The target is thioredoxin from Planococcaceae: MEEWSIDQWNKERTNTEQTALFVYTTMCGTCQVAEKMLAIIQTMRPNLRIGKINVQFASQLVEQYKIESVPCLLVEKQGNMEQKLYAFQSVPYLLEIFDKKTLT

The starting design is a 92-residue minibinder: PLSPEDERKLRALKRLAKRLLEEEDNPENLAILAYALVAAAAFISPNAAREVLMIVKERVKRLDEESKRRFFAHLKRHHPAFYEIARRVFGQ

The two are predicted to dock like this:
Amino acid sequence: MEEWSIDQWNKERTNTEQTALFVYTTMCGTCQVAEKMLAIIQTMRPNLRIGKINVQFASQLVEQYKIESVPCLLVEKQGNMEQKLYAFQSVPYLLEIFDKKTLT
Amino acid sequence: PLSPEDERKLRALKRLAKRLLEEEDNPENLAILAYALVAAAAFISPNAAREVLMIVKERVKRLDEESKRRFFAHLKRHHPAFYEIARRVFGQ
């Protein structure tokens, strides 16, 4: 999973149909498991653009998206905020979010 | 038979399953990953889910008895339907 800057996140979200950003911190065991689960999602959805950003470099995003804790997954479709997710134990739910084209 | 795209996804998922499950030593995290991997495989096909479940079984066989207990306790608490399938397949 590629490390993204805020500028890279904004480029990806405006230039791709579906984008996600994983907000994490180092010394975080649940973040390590969450990243592994996102690797599964990426394998199932090769065209999904997923990046990661350490929260210490993401204060703008914390304020903008009202991020309350880490790990956090931001999901956007067609440049619009779709979902902000803190619980990663629901891989089937995540796969269905990325499969659905309900925003047509 | 699987489409070429689904065959590629399954091969990639099985390779990832072997790596992720081998790299993880915490039984509760193993249970989380096992459910996630099998559930993802089920989006491909029932047979794909069975293939990935067998990869999970091989990893779980190598756990000590306390780690196995923690693994199944987590599944029973958080994923009871998957727990029942895993219990039968693993001979628990």

The site is a largely hydrophobic, helical surface of the target. Val33, Met37, Ala39, Ile40, Thr43 and Met44 form one part, and Val91, Pro92 and Leu95 another, with Lys36, Arg45 and Asp99 adding charge. The binder's first helix sets Leu16 and Leu20 against target Ile40, the following loop pairs Glu24 with target Lys36, and the second helix touches both parts of the site. All structures and binding outcomes here are computed, and none has been checked by experiment.

## Round 1: Positions 40 and 43

Ala40→Glu/Phe43→Tyr is predicted to bind far more weakly than the starting design. Binder Glu40 reaches target Arg45 for a salt bridge, but lies against hydrophobic Ile40 and Met44, where a charge is probably costly. Tyr43 gives up the phenylalanine's contacts with target Pro92 and Leu95 and only grazes Met44. Either change could be responsible.

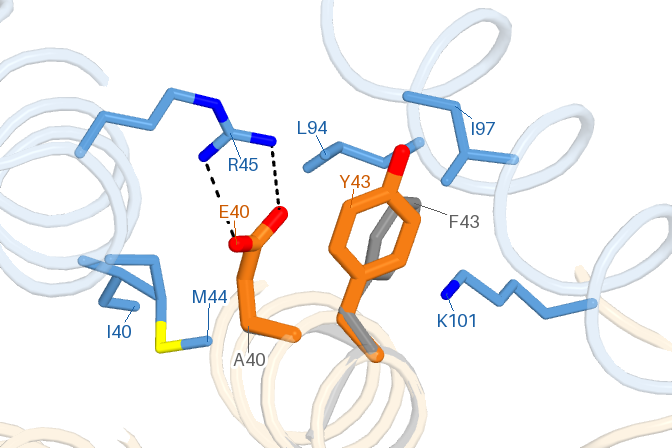
Ala40→Glu/Phe43→Tyr near target Ile40, Met44 and Arg45, with the old binder laid onto the new pose, old side chains in gray, new ones in orange and target residues in blue. Dashes in these pictures mark polar contacts in a single prediction; the text follows the consensus of the predictions, so the two can differ.

## Round 2: Aromatics on the second helix

Ile32→Trp/Leu37→Trp/Phe43→His/Ile44→Tyr ranks far worse than the start. The original side chains meet target Met37, Ile40, Pro92, Leu95 and Met44. The variant cannot be placed reliably, so its contacts are unknown. Three bulky rings in place of aliphatic side chains may keep the helix from seating.

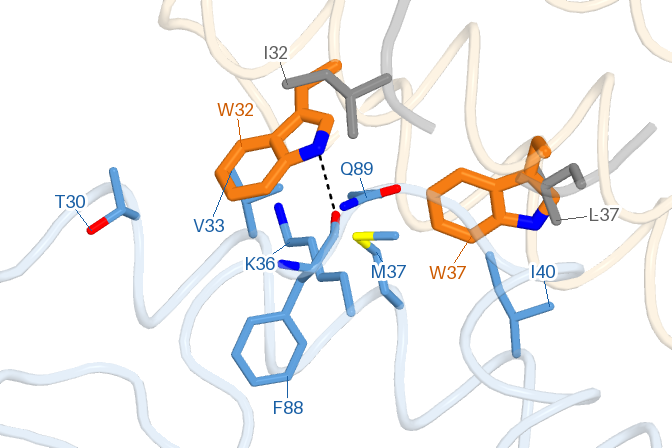
Ile32→Trp and Leu37→Trp near target Val33, Lys36, Met37 and Ile40.

## Round 3: Positions 32, 35, 36 and 40

For Ile32→Val/Tyr35→Gln/Ala36→Trp/Ala40→Ile, the predicted effect is strongly negative. In the start, these positions touch target Met37, Pro92, Val91 and Met44, respectively, but the variant yields no dependable complex. Crowding where the two alanines sat is plausible, although no change is tested alone.

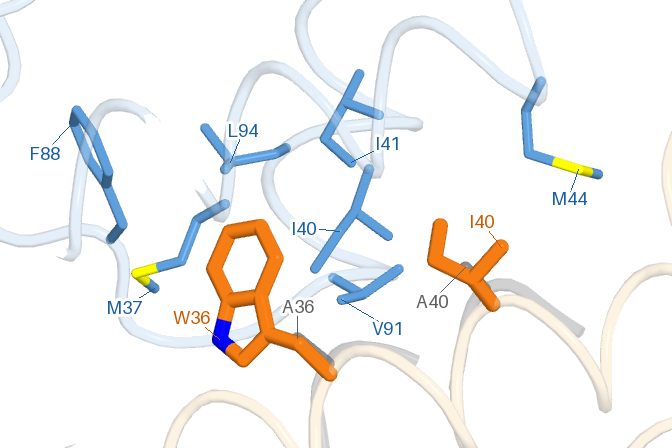
Ala36→Trp and Ala40→Ile near target Met37, Ile40, Met44 and Val91.

## Round 4: Positions 29 and 35

Asn29→Asp/Tyr35→His is predicted to bind more tightly and becomes the running best. Binder Asp29 keeps the asparagine's contact with target Val33. His35 loses the tyrosine's steady contact with target Pro92, and binder Ala36 eases away from target Val91. These contacts do not explain the gain. Added negative charge might suit the region around target Lys36, but no new salt bridge appears.

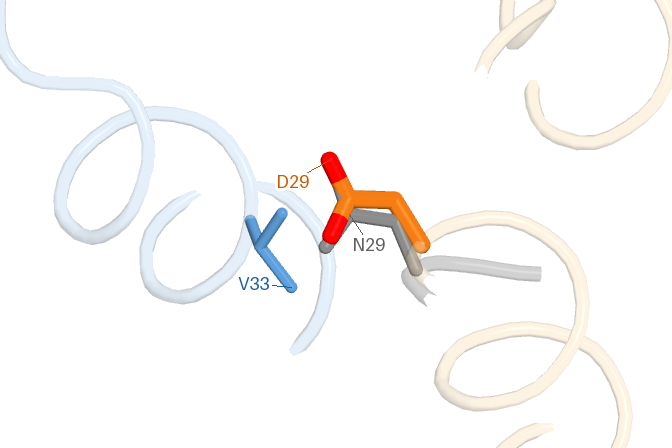
Asn29→Asp beside target Val33.

## Round 5: Both interface helices

Leu13→Arg/Leu16→Phe/Ala36→Val/Ala39→Gly ranks far worse than the running best. Beforehand, binder Leu13 rests on target Thr43, Leu16 on target Ala39 and Ile40, and binder Ala39 on target Pro92. Afterward, the binding mode is uncertain. The new charge, the extra bulk or glycine's tendency to loosen a helix could each contribute.

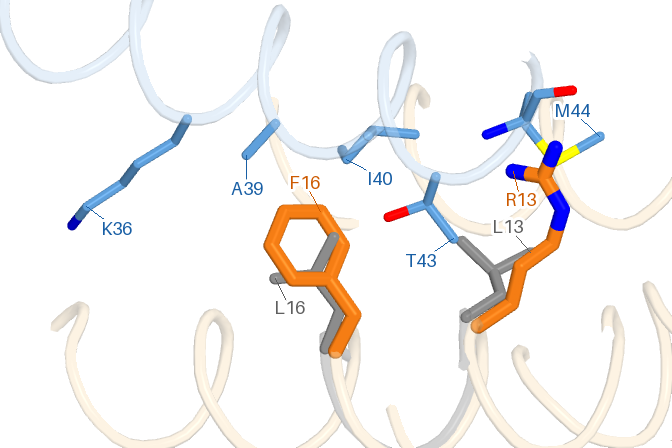
Leu16→Phe and Leu13→Arg near target Ala39, Ile40 and Thr43, with the variant laid onto the earlier design's pose.

## Round 6: Position 16

With Leu16→Ser, predicted binding is reduced. The serine forms a hydrogen bond to target Thr43 but gives up the leucine's packing against target Ala39 and Ile40. Binder Lys9 also loses its hydrogen bond to the backbone of target Met44. The new polar contact apparently cannot repay these losses, perhaps because water can already satisfy both hydroxyls.

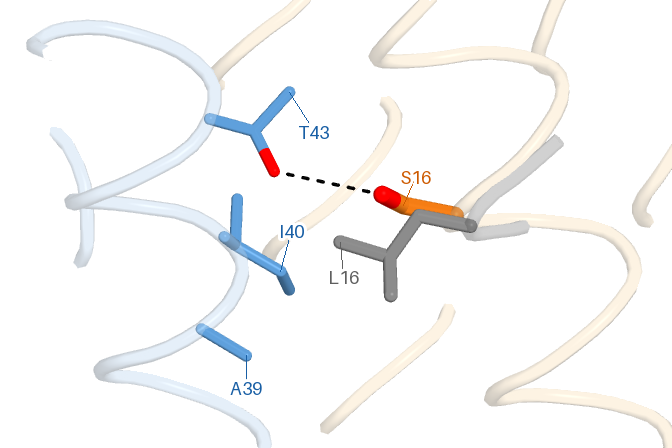
Leu16→Ser beside target Ala39, Ile40 and Thr43.

## Round 7: Position 64

Asp64→Ser leaves predicted binding essentially unchanged and is not kept. Neither side chain in this binder loop makes lasting contact with the target, which probably explains why removing the charge matters little.

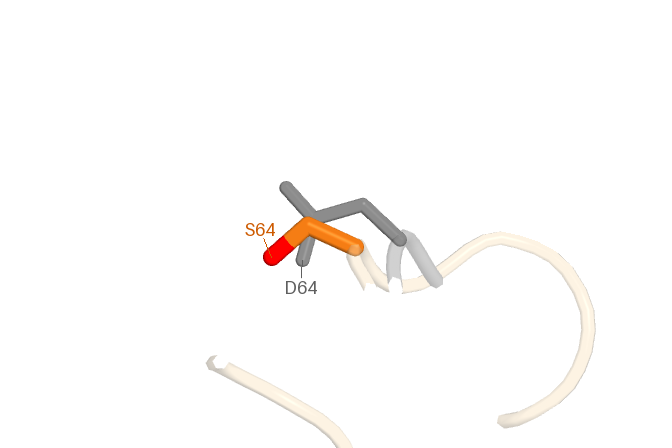
Asp64→Ser, with no target residue close enough to be drawn.

## Round 8: Position 9

Lys9→Ile ranks about level with the running best and is set aside. The lysine donates a hydrogen bond to the backbone of target Met44, but sits near the like charge of target Arg45. Isoleucine replaces both interactions with nonpolar contact to Met44, so the losses and gains may cancel.

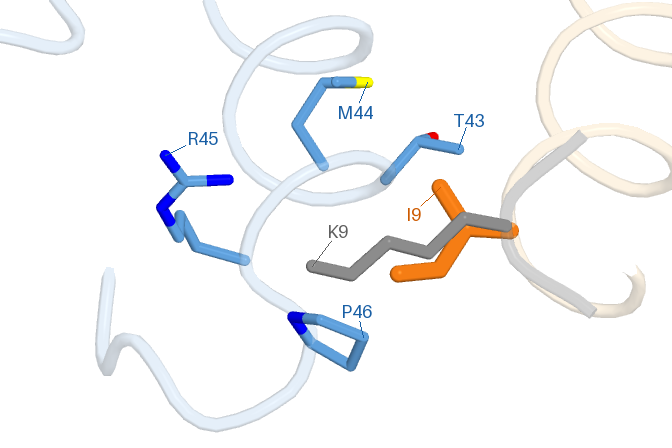
Lys9→Ile near target Thr43, Met44 and Arg45.

## Round 9: Positions 9 and 39

Lys9→Glu/Ala39→Pro is predicted to bind much more weakly. Glu9 touches target Met44 without the former hydrogen bond and forms no salt bridge with Arg45. Pro39 still meets target Pro92, but binder Leu13 and Ile44 lose target Thr43 and Met44, respectively. Proline lacks the backbone hydrogen that a helix needs and may distort this one, though its effect is not isolated.

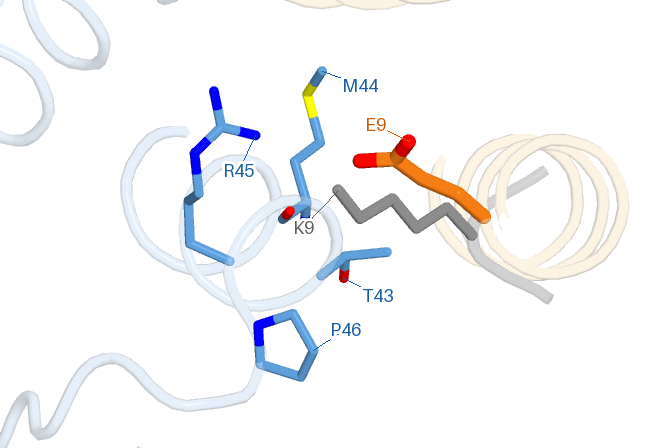
Lys9→Glu near target Met44, Arg45 and Pro46.

## Round 10: Positions 12 and 32

Ala12→Leu/Ile32→Val has a roughly neutral predicted effect and is not carried forward. Before and after, binder position 12 only brushes target Thr43, and position 32 lightly touches target Val33 and Met37. Such glancing contacts seem to tolerate these changes in hydrophobic size.

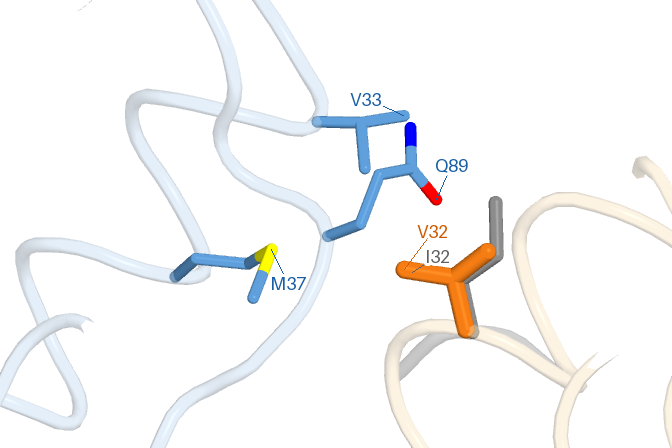
Ile32→Val near target Val33, Met37 and Gln89.

## Round 11: The middle of the second helix

Predicted binding is sharply reduced by Ala36→Val/Leu37→Val/Ala39→Tyr/Ala40→Val. The replacements for the alanines all add contact, variously with target Met37, Ile40 and Val91, and Val37 stays on target Ile40. However, binder Leu13 loses target Thr43, and Phe43 loses target Pro92. Added bulk may prop the surfaces apart, and three β-branched valines may also destabilize the helix.

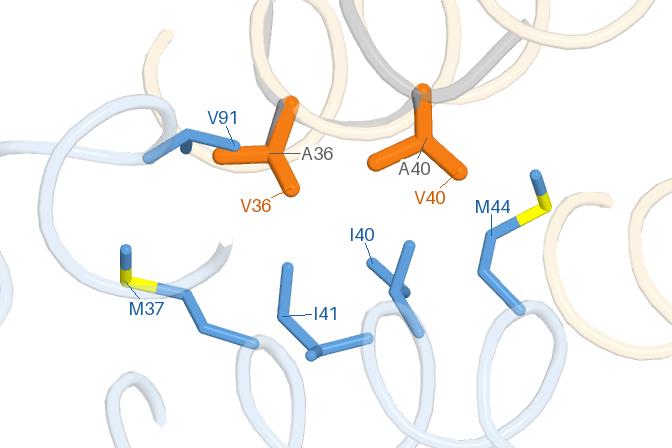
Ala40→Val and Ala36→Val near target Met37, Ile40, Met44 and Val91.

## Round 12: Positions 24 and 40

Glu24→Arg/Ala40→Lys ranks far worse, and the variant has no trustworthy placement. Arg24 removes the acid that paired with target Lys36. Lys40 puts a long, positive side chain where alanine fitted against target Met44, near Arg45. Repulsion and crowding are both reasonable suspects.

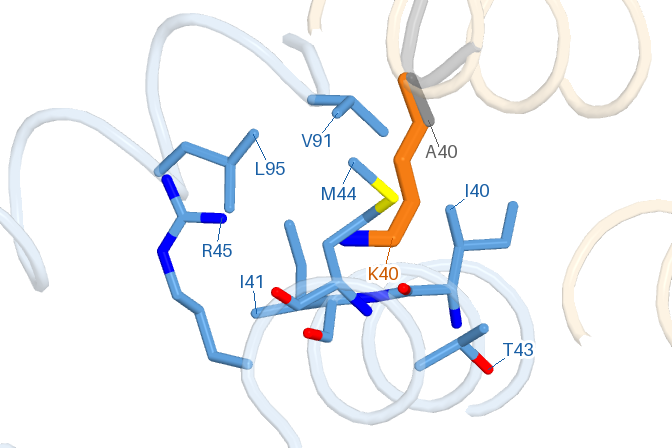
Ala40→Lys near target Ile40, Met44 and Arg45, with the variant laid onto the earlier design's pose.

## Round 13: Positions 37 and 43

The predicted effect of Leu37→Ile/Phe43→Trp is negative. Binder Ile37 retains contact with target Ile40, while Trp43 keeps target Pro92 and Leu95 and extends to Glu96. Binder Ala36 also regains target Val91. The contacts offer no clear reason for the decline.

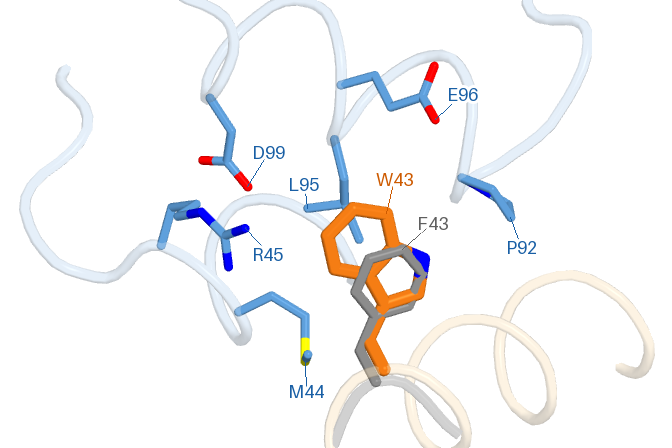
Phe43→Trp near target Pro92, Leu95 and Glu96.

## Round 14: Positions 9 and 39 again

Lys9→Phe/Ala39→Val is predicted to bind far more weakly. Phe9 loses the backbone hydrogen bond and only skims target Thr43 and Met44. Val39 stays against target Pro92, while binder Phe43 takes over from Ile44 in touching target Met44. Round 9 also loses this Ile44 contact, hinting that replacing binder Ala39 shifts the helix, but position 9 changes in both rounds.

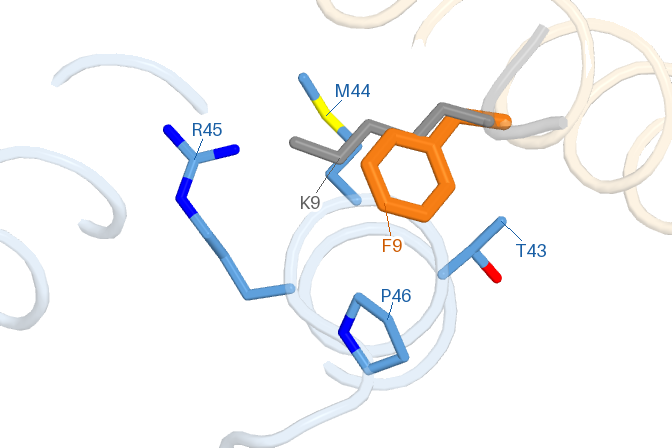
Lys9→Phe near target Thr43, Met44 and Arg45.

## Round 15: Position 36

With Ala36→Gly, predicted binding is improved, and the change joins the running best. The alanine only grazes target Met37, Ile40 and Val91, and glycine still grazes the latter two. Elsewhere, binder Lys9, Ile32 and His35 settle against target Met44, Met37 and Pro92, respectively, while Phe43 leaves Pro92. Glycine usually costs helix stability, but here removing a methyl group may let its neighbors fit more closely.

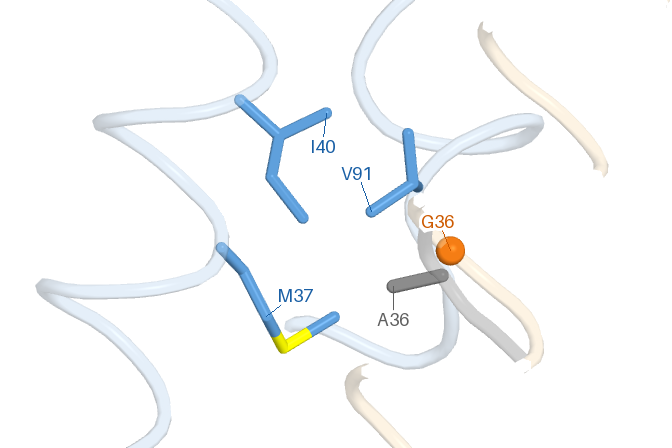
Ala36→Gly near target Met37, Ile40 and Val91.

## Round 16: Positions 43, 65, 79 and 90

Phe43→Glu/Glu65→Gly/His79→Phe/Phe90→Ile ranks better, and all four changes are kept. Binder position 43 trades target Leu95 for contact with Met44 and a salt bridge to Arg45, though it also approaches the like charge of target Asp99. Binder Leu13 gains target Met44 as well. Phe79 just reaches target Ser90, and binder positions 65 and 90 make no stable contact. The salt bridge is a likely contributor, but the gain can only be assigned to the set.

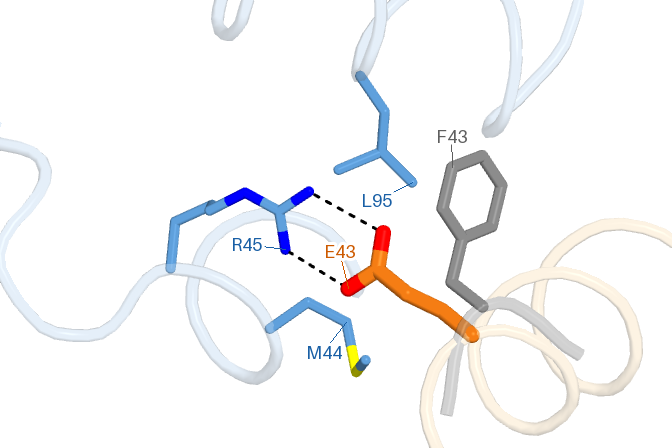
Phe43→Glu near target Met44, Arg45 and Leu95.

## Round 17: Position 37

Leu37→Ser leaves predicted binding about the same, so the leucine stays. Serine keeps only a trace of the contact with target Ile40, and binder Leu13 loses target Thr43 and Met44. The contacts do not explain why these losses are tolerated.

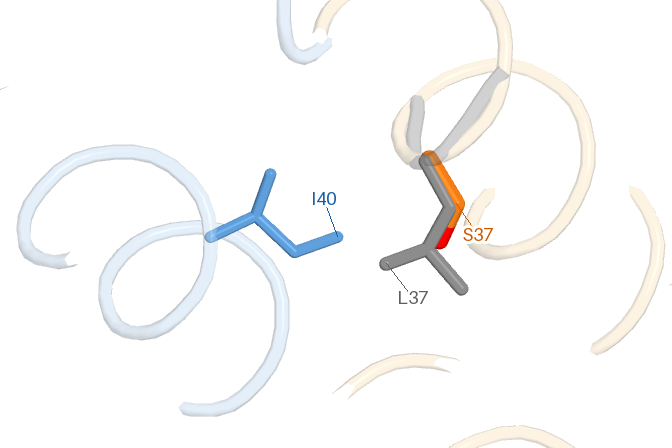
Leu37→Ser beside target Ile40.

## Round 18: Positions 16 and 40

Leu16→Tyr/Ala40→Ile has a strongly negative predicted effect. In the running best, the leucine covers target Ala39 and Ile40, and the alanine meets target Met44. The variant's position on the target is unresolved. Both replacements are larger, so overfilling at either place is plausible.

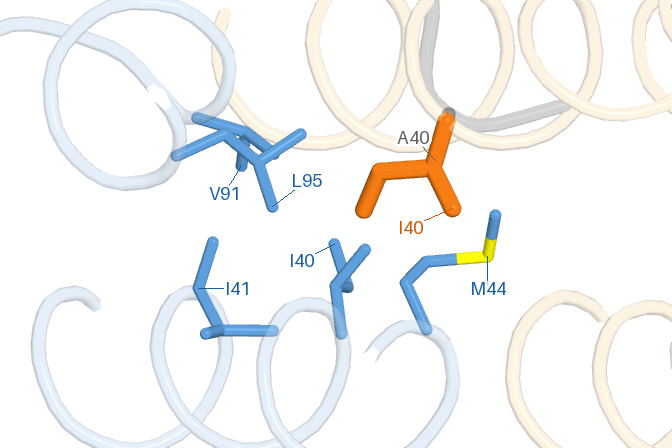
Ala40→Ile near target Ile40, Met44 and Val91, with the variant laid onto the earlier design's pose.

## The resulting design

The best design overall comes from round 16: PLSPEDERKLRALKRLAKRLLEEEDNPEDLAILAHGLVAAAAEISPNAAREVLMIVKERVKRLDGESKRRFFAHLKRHFPAFYEIARRVIGQ

It carries Asn29→Asp/Tyr35→His/Ala36→Gly/Phe43→Glu/Glu65→Gly/His79→Phe/Phe90→Ile. It ranks far better than the start, and its interface is modelled with confidence.

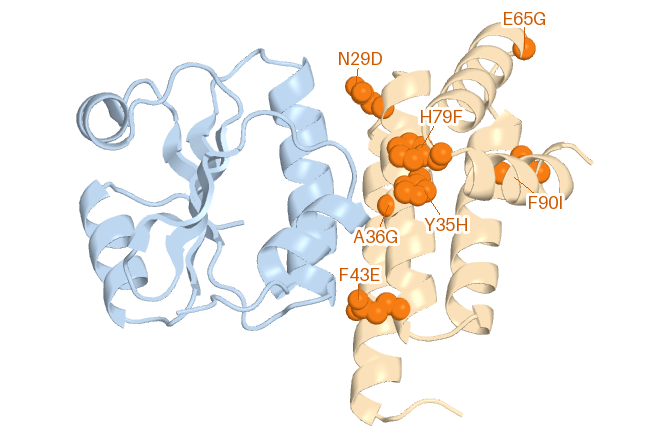
The final complex, with the target in pale blue, the binder in pale orange and side chains that differ from the start as orange spheres.

## What this target wants

The predictions favor two helices that cover the target's hydrophobic stretch around Ile40 and Met44 with aliphatic side chains. Binder Leu13, Leu16, Leu20, Ile32, Leu33, Leu37 and Ile44 supply that cover, with Asp29 against target Val33 and His35 against target Pro92. The leucines are not equally demanding: serine reduces predicted binding at position 16 but is tolerated at 37.

In the middle of the binder's second helix, the predictions favor small residues: glycine at 36 and alanine at 39 and 40. Every variant that enlarges one of these ranks far worse, although each also carries other changes. Only the benefit of Gly36 is shown alone.

For the target's positive charges, the favored design offers acids, pairing binder Glu24 with target Lys36 and Glu43 with target Arg45, though neither pair is tested separately. Binder position 9 accepts either lysine or isoleucine against target Met44.

The predictions argue against bulk or charge at the small central positions, proline within the second helix, and reversing the charge at position 24. They also caution against judging a change by its added contacts, since several variants touch new parts of the target and still rank worse.